Q: The target is a YpoC-like domain-containing protein from Fictibacillus, possibly just one domain of it.

Target sequence: MLKIPESMRHPLFFGNEEQLKEGDADVPFLEELLFYNGMGSSPHPQQKQGIEAKFMKWEAASSVIRSFFSERNRKEARNPMIFQLSCFLQALMWCNGQPAGNLLGWKEEIQSLDIKPVNVIERLEMICSEPDHYHSYIQLNELFQELQKKVAAIKHNG

Starting minibinder: SVDLDRFDFTDEEKHEGELFIKMLTVFVNSGNKESALKYIAYVQEYYADSPQAEAIKEIAAEYKALMA

The predicted pose of the binder on its target:
Amino acid sequence: MLKIPESMRHPLFFGNEEQLKEGDADVPFLEELLFYNGMGSSPHPQQKQGIEAKFMKWEAASSVIRSFFSERNRKEARNPMIFQLSCFLQALMWCNGQPAGNLLGWKEEIQSLDIKPVNVIERLEMICSEPDHYHSYIQLNELFQELQKKVAAIKHNG
Amino acid sequence: SVDLDRFDFTDEEKHEGELFIKMLTVFVNSGNKESALKYIAYVQEYYADSPQAEAIKEIAAEYKALMA
């Protein structure tokens, strides 16, 4: 059983849960949860492999999610979209040297970041309110691509 | 701007049109012309055989003109 810190109890990702039940296949923000439960190292300090793994998770999942939308199956698209949104938020915070640990205050956390897509807060708000819409799938895909380009450019800019 | 009330849409169809306008406005306001054009193309394809198709075309044409 993993306790969910109060700052991470965002209803979109965890509903009203205060701890995780056994058998959940895709746990949003797993690395932060493990760390805050004393079961892992901090996930955020300049872990390029961890960030790249999140981009690869999107690449692997995006065609399946697109298929759900092609079938007009918004119901089946919802949970994969929410999970991938958590992966995007992790990659975004980690490339700025921070954990994705303050989900209730995510707008303030993102406002101060140096490395972020343009208008990312407004774009994320729209995805958070309508994760099961095709428009949000397109937006999330653009956010992943934009962030991936910015992350790749970090070494070139010093 | 395109008036979605012209089209005799269901509430859901109107909402999808409103989302298109909101999302497209965000791309345009960010100066992200390339993403805006790609987004337009994906959405036009997605709604090609749907009741929203003509409204989507009108919105796309308006925003392409604004970005020209």

How does the binder sit?

A: Every structure and outcome here is a model's prediction, untested by experiment. Residues numbered up to 68 are the binder's, and all higher numbers are the target's.

On helix 1, L19, M23, V26 and F27 lie across a target surface including M126, H135 and Q139, while E12 pairs with R74. On helix 2, Y39 and Y47 hydrogen-bond to H135, Y42 rests on I138, and K38 pairs with E142. Each variant is compared with the parent, the best design so far.

Q: What does F27M+K38W+Y46V do?

A: It ranks far lower, with no reliable pose. In the parent, F27 covers Q139 and E142, K38 makes its salt bridge, and helix 2's Y46 lies against F69, R72 and Y134, hydrogen-bonding to the target's backbone. Losing either ring or the charge could matter.

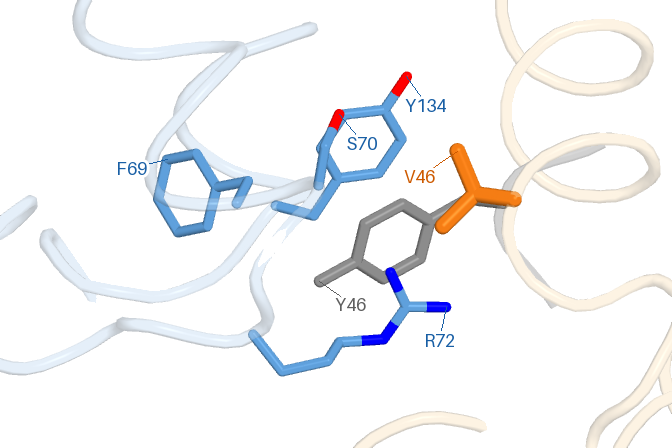
Y46V on the parent's pose near F69, R72 and Y134, with the old side chain gray, the new orange and target residues blue. Each close-up shows one of several predicted models, with close polar atoms joined by dashes; the text counts only contacts that most of the models share.

Q: And M23Y+Y47Q?

A: This is computed to be strongly unfavorable. Y23 keeps methionine's neighbors, while Q47 hydrogen-bonds to Y134 instead of H135. The lost bond may matter, or a rigid ring may fit poorly at 23.

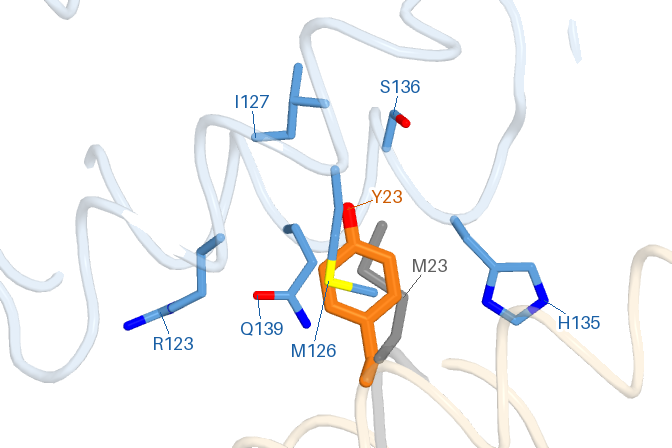
M23Y beside M126, H135 and Q139.

Q: How does S1G+L19F fare?

A: It ranks far higher and becomes the parent. Position 1, in a loop, makes no lasting contact either way. F19 keeps E130 and H133 but leaves H135, and M23 moves from H135 and Q139 toward E122 and R123. Helix 1 may settle better, though the contacts don't clearly explain the gain.

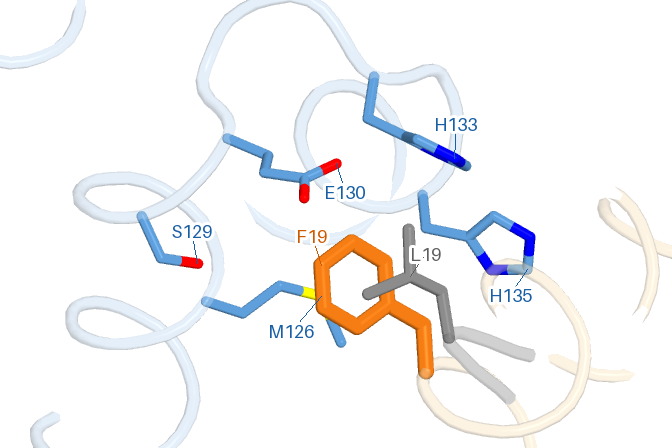
L19F among M126, E130, H133 and H135.

Q: What about H15P+F20R+F27W?

A: The variant ranks far lower and has no dependable placement. On helix 1, the parent's H15 hydrogen-bonds to E130, F20 touches H135, and F27 now meets N119, R123 and Q139. Proline could distort the helix, arginine adds charge, and tryptophan may crowd its site.

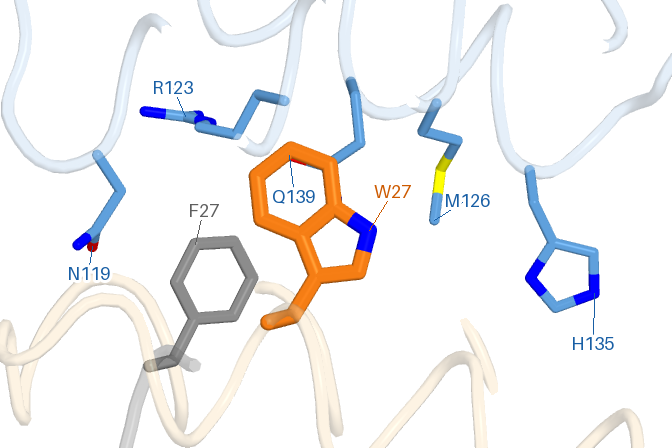
F27W on the parent's pose near N119, R123 and Q139.

Q: What comes of S35N+Y42P?

A: It ranks lower. Both sit in helix 2, where position 35 only grazes the target before and after. P42 still touches I138 but lacks the hydrogen bond Y42 makes to E142 in this parent, and proline probably strains the helix.

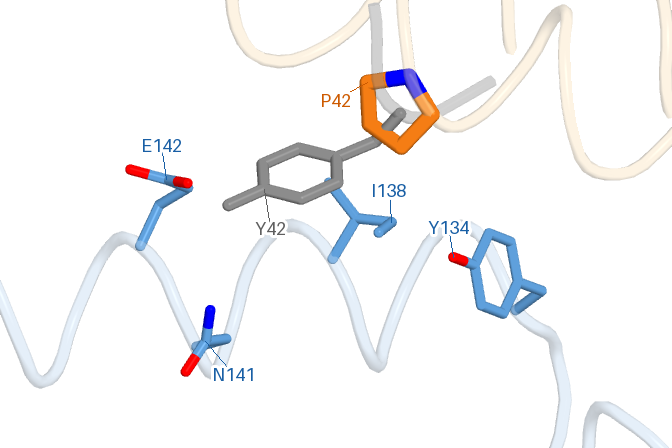
Y42P beside I138 and E142.

Q: And N32I+Y47L?

A: That pair is computed to be very unfavorable. The loop residue N32 touches V118 and hydrogen-bonds to N119, whereas I32 only skims R123 and E146. L47 gives up H135 and hardly reaches Y134. The binder shifts, plausibly because neither hydrocarbon side chain can hydrogen-bond.

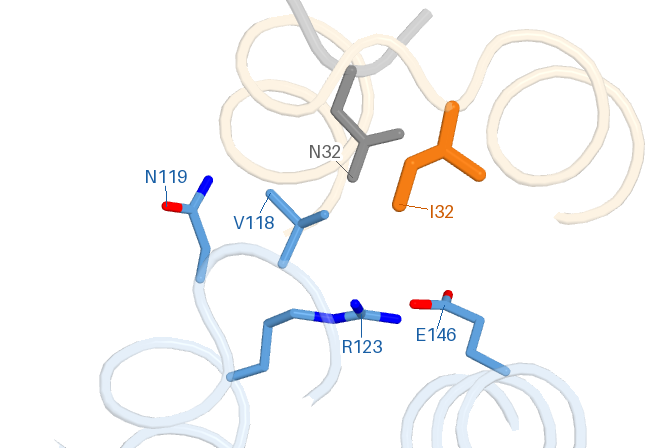
N32I near V118, N119, R123 and E146.

Q: How about Y39Q+Y42H?

A: The result ranks lower. Both new residues still touch I138, but Q39 bonds to Q139 instead of H135, and H42 loses the bond to E142. Smaller polar groups apparently don't replace tyrosine's reach and broad ring.

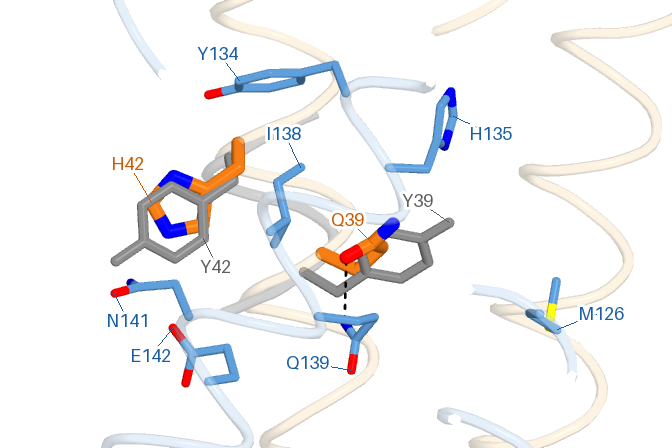
Y39Q and Y42H around H135, I138, Q139 and E142.

Q: What does G17A+F19L+S35N give?

A: This variant is computed to be strongly favorable, and all three changes carry forward. The restored L19 adds M126 and H135 to phenylalanine's contacts, and M23 regains Q139. N35 remains marginal. Position 17 stays off the target, but alanine generally stabilizes a helix better than glycine. Since position 19 changes in opposite directions in the gains so far, leucine can't simply take the credit.

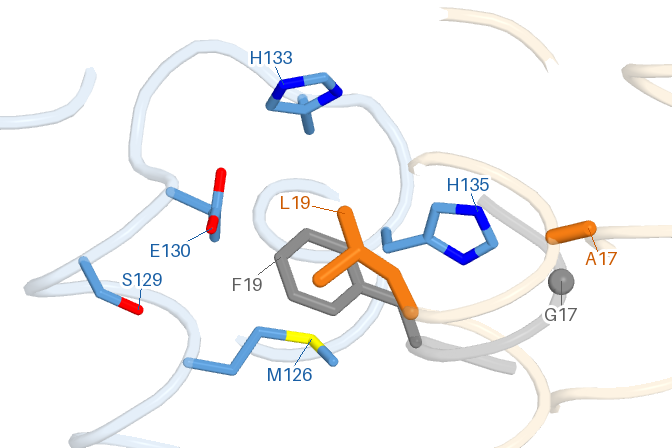
F19L and G17A, with target residues M126, E130, H133 and H135.

Q: And E12D+L19I+M23S?

A: It ranks far below the new parent. The shorter D12 loses the salt bridge to R74, although E16 picks one up. I19 loses M126, and S23 trades R123, M126 and Q139 for H135. Uncovering the target's hydrophobic M126 is a likely cost.

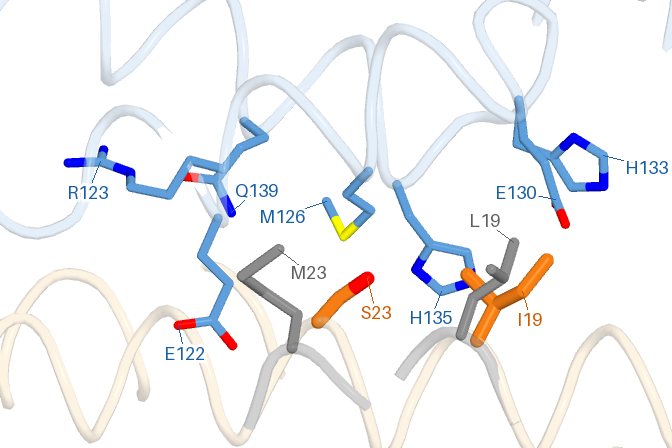
L19I and M23S near R123, M126, H135 and Q139.

Q: What happens with M23L+N35D?

A: It is computed to be unfavorable. L23 keeps methionine's partners, while D35 puts a negative charge near the target's E146. Repulsion is a plausible cause, though leucine's branched shape may contribute.

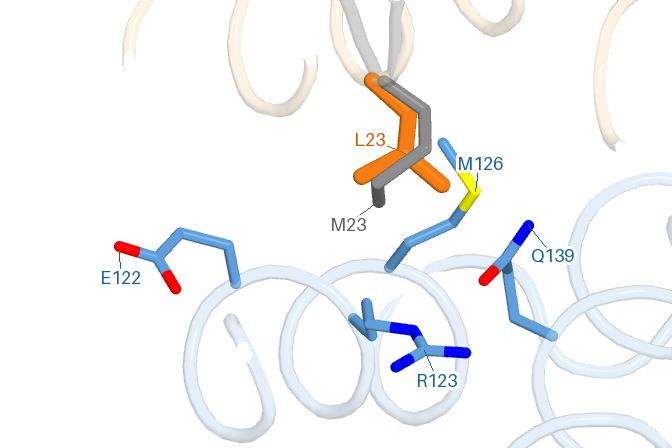
M23L among R123, M126 and Q139.

Q: How does F27L+Y42V do?

A: It ranks much lower. L27 only brushes N119, R123 and Q139, where phenylalanine sits snugly. V42 keeps I138 but cannot hydrogen-bond to E142. Both seem too small for their sites.

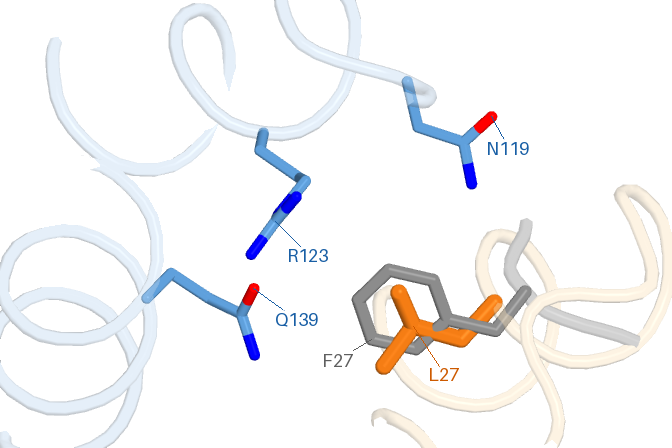
F27L facing N119, R123 and Q139.

Q: And M23F+V26W+S50P?

A: The combination is computed to be highly unfavorable, leaving the pose uncertain. In the parent, M23 lies on R123, M126 and Q139, V26 on N119 and E122, and the loop residue S50 scarcely meets R72. Bulky rings on neighboring turns of helix 1 may overfill the interface.

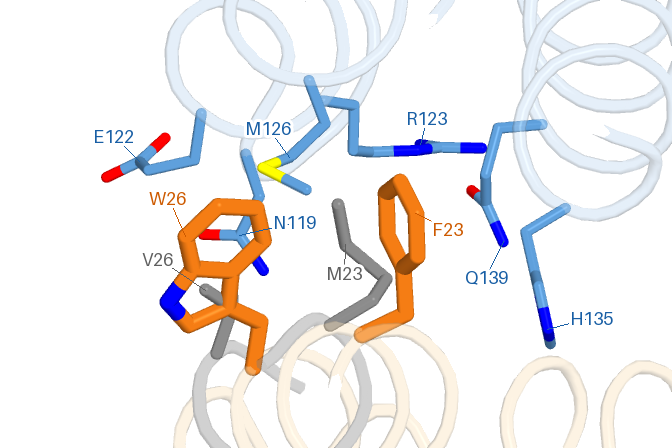
M23F and V26W near N119, E122, R123 and M126.

Q: What about E16R+F20D+F27I?

A: This ranks far lower, and no trustworthy pose emerges. The parent's E16 touches H133 and makes a backbone hydrogen bond with H135, which F20 also contacts. The changes reverse a charge, put an acid on that face of helix 1 and remove F27's ring; any could be responsible.

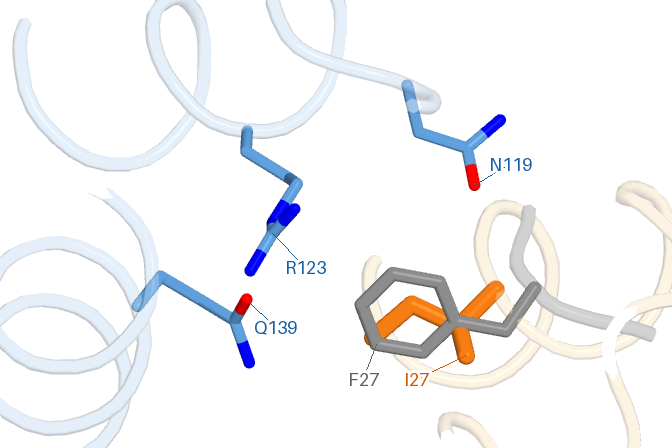
F27I on the parent's pose beside N119, R123 and Q139.

Q: And F20W+S30P+Y46R?

A: It is computed to be strongly unfavorable, without a settled pose. Tryptophan enlarges the ring against H135, and proline removes the hydroxyl of helix 1's S30, which bonds to N119. Arginine replaces Y46 beside the target's R72, where like charges could repel.

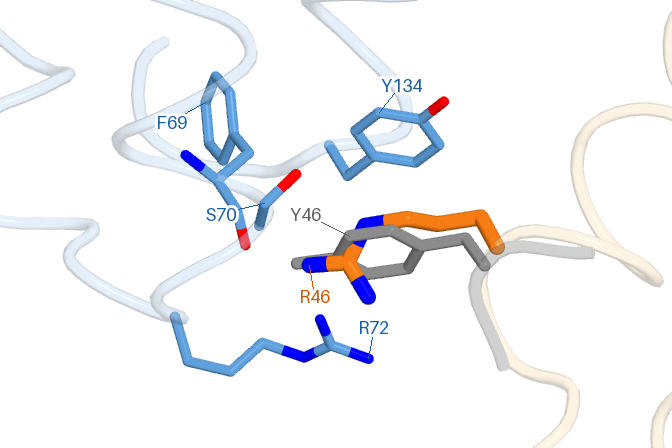
Y46R on the parent's pose near F69, R72 and Y134.

Q: What does Y39F+Y46I do?

A: The design ranks much lower and cannot be placed reliably. F39 lacks the hydroxyl for bonding to H135. I46 has neither the ring that lies on F69, R72 and Y134 nor a group to bond with F69's backbone. Hydrophobic bulk alone seems insufficient.

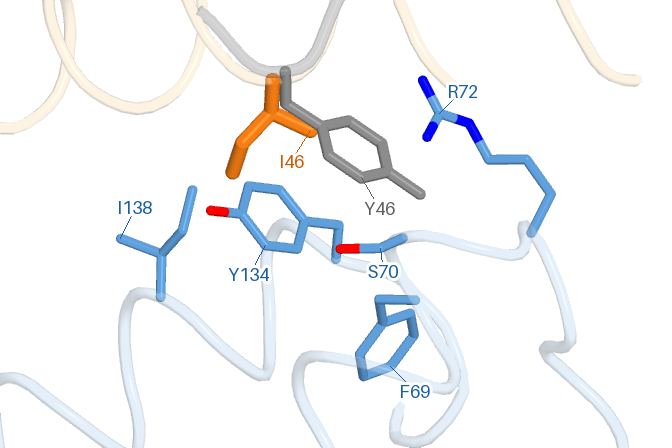
Y46I on the parent's pose near F69, R72 and Y134.

Q: And Y46L+Y47N?

A: It ranks far lower, again with an uncertain pose. Leucine removes Y46's ring and hydroxyl, and asparagine is probably too short to keep Y47's bond to H135.

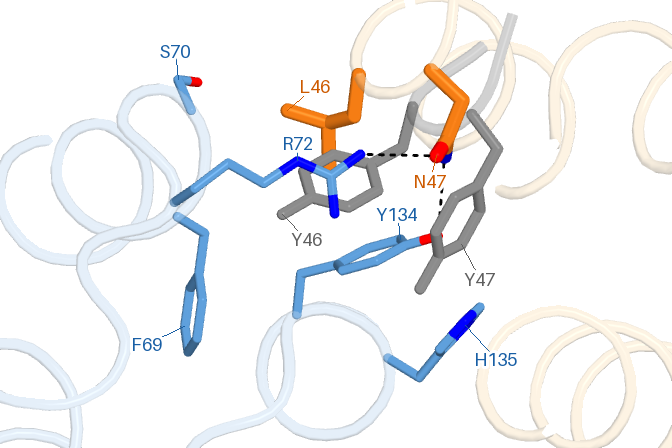
Y46L and Y47N around F69, R72, Y134 and H135.

Q: Which design is best overall?

A: The one carrying S1G+G17A+S35N, which ranks far higher than the start and has a confidently predicted interface.

Final sequence: GVDLDRFDFTDEEKHEAELFIKMLTVFVNSGNKENALKYIAYVQEYYADSPQAEAIKEIAAEYKALMA

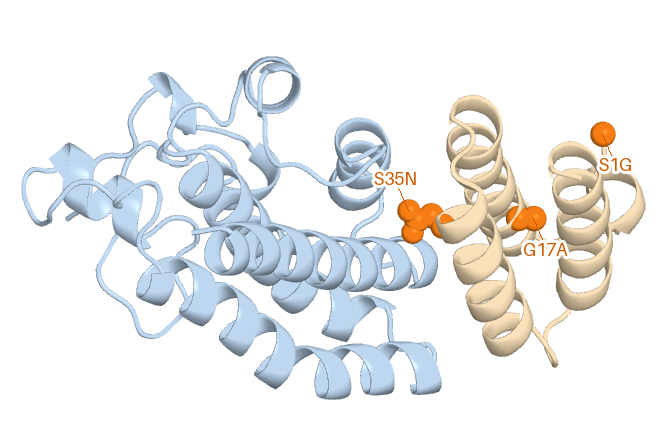
The final complex, target pale blue and binder pale orange, with side chains that differ from the start as orange spheres.

Q: What does this target want from a binder?

A: Every variant combines changes, so single-position lessons are inferences. On helix 1, the predictions favor medium hydrophobic residues, L19 and M23, over the target's M126, with phenylalanine also tolerated at 19. They favor compact V26, phenylalanine rings at 20 and 27, and perhaps helix-friendly alanine at 17.

On helix 2 they favor tyrosines, which can both pack and hydrogen-bond: Y39 and Y47 at H135, Y42 at I138 and E142, and Y46 at F69, R72 and Y134. Polar partners complete the interface: E12 for R74, H15 for E130, S30 and N32 for N119, and K38 for E142.

They disfavor replacing those tyrosines, shrinking F27, putting large rings at 23 or 26, placing prolines in the helices, and bringing an acid near E146.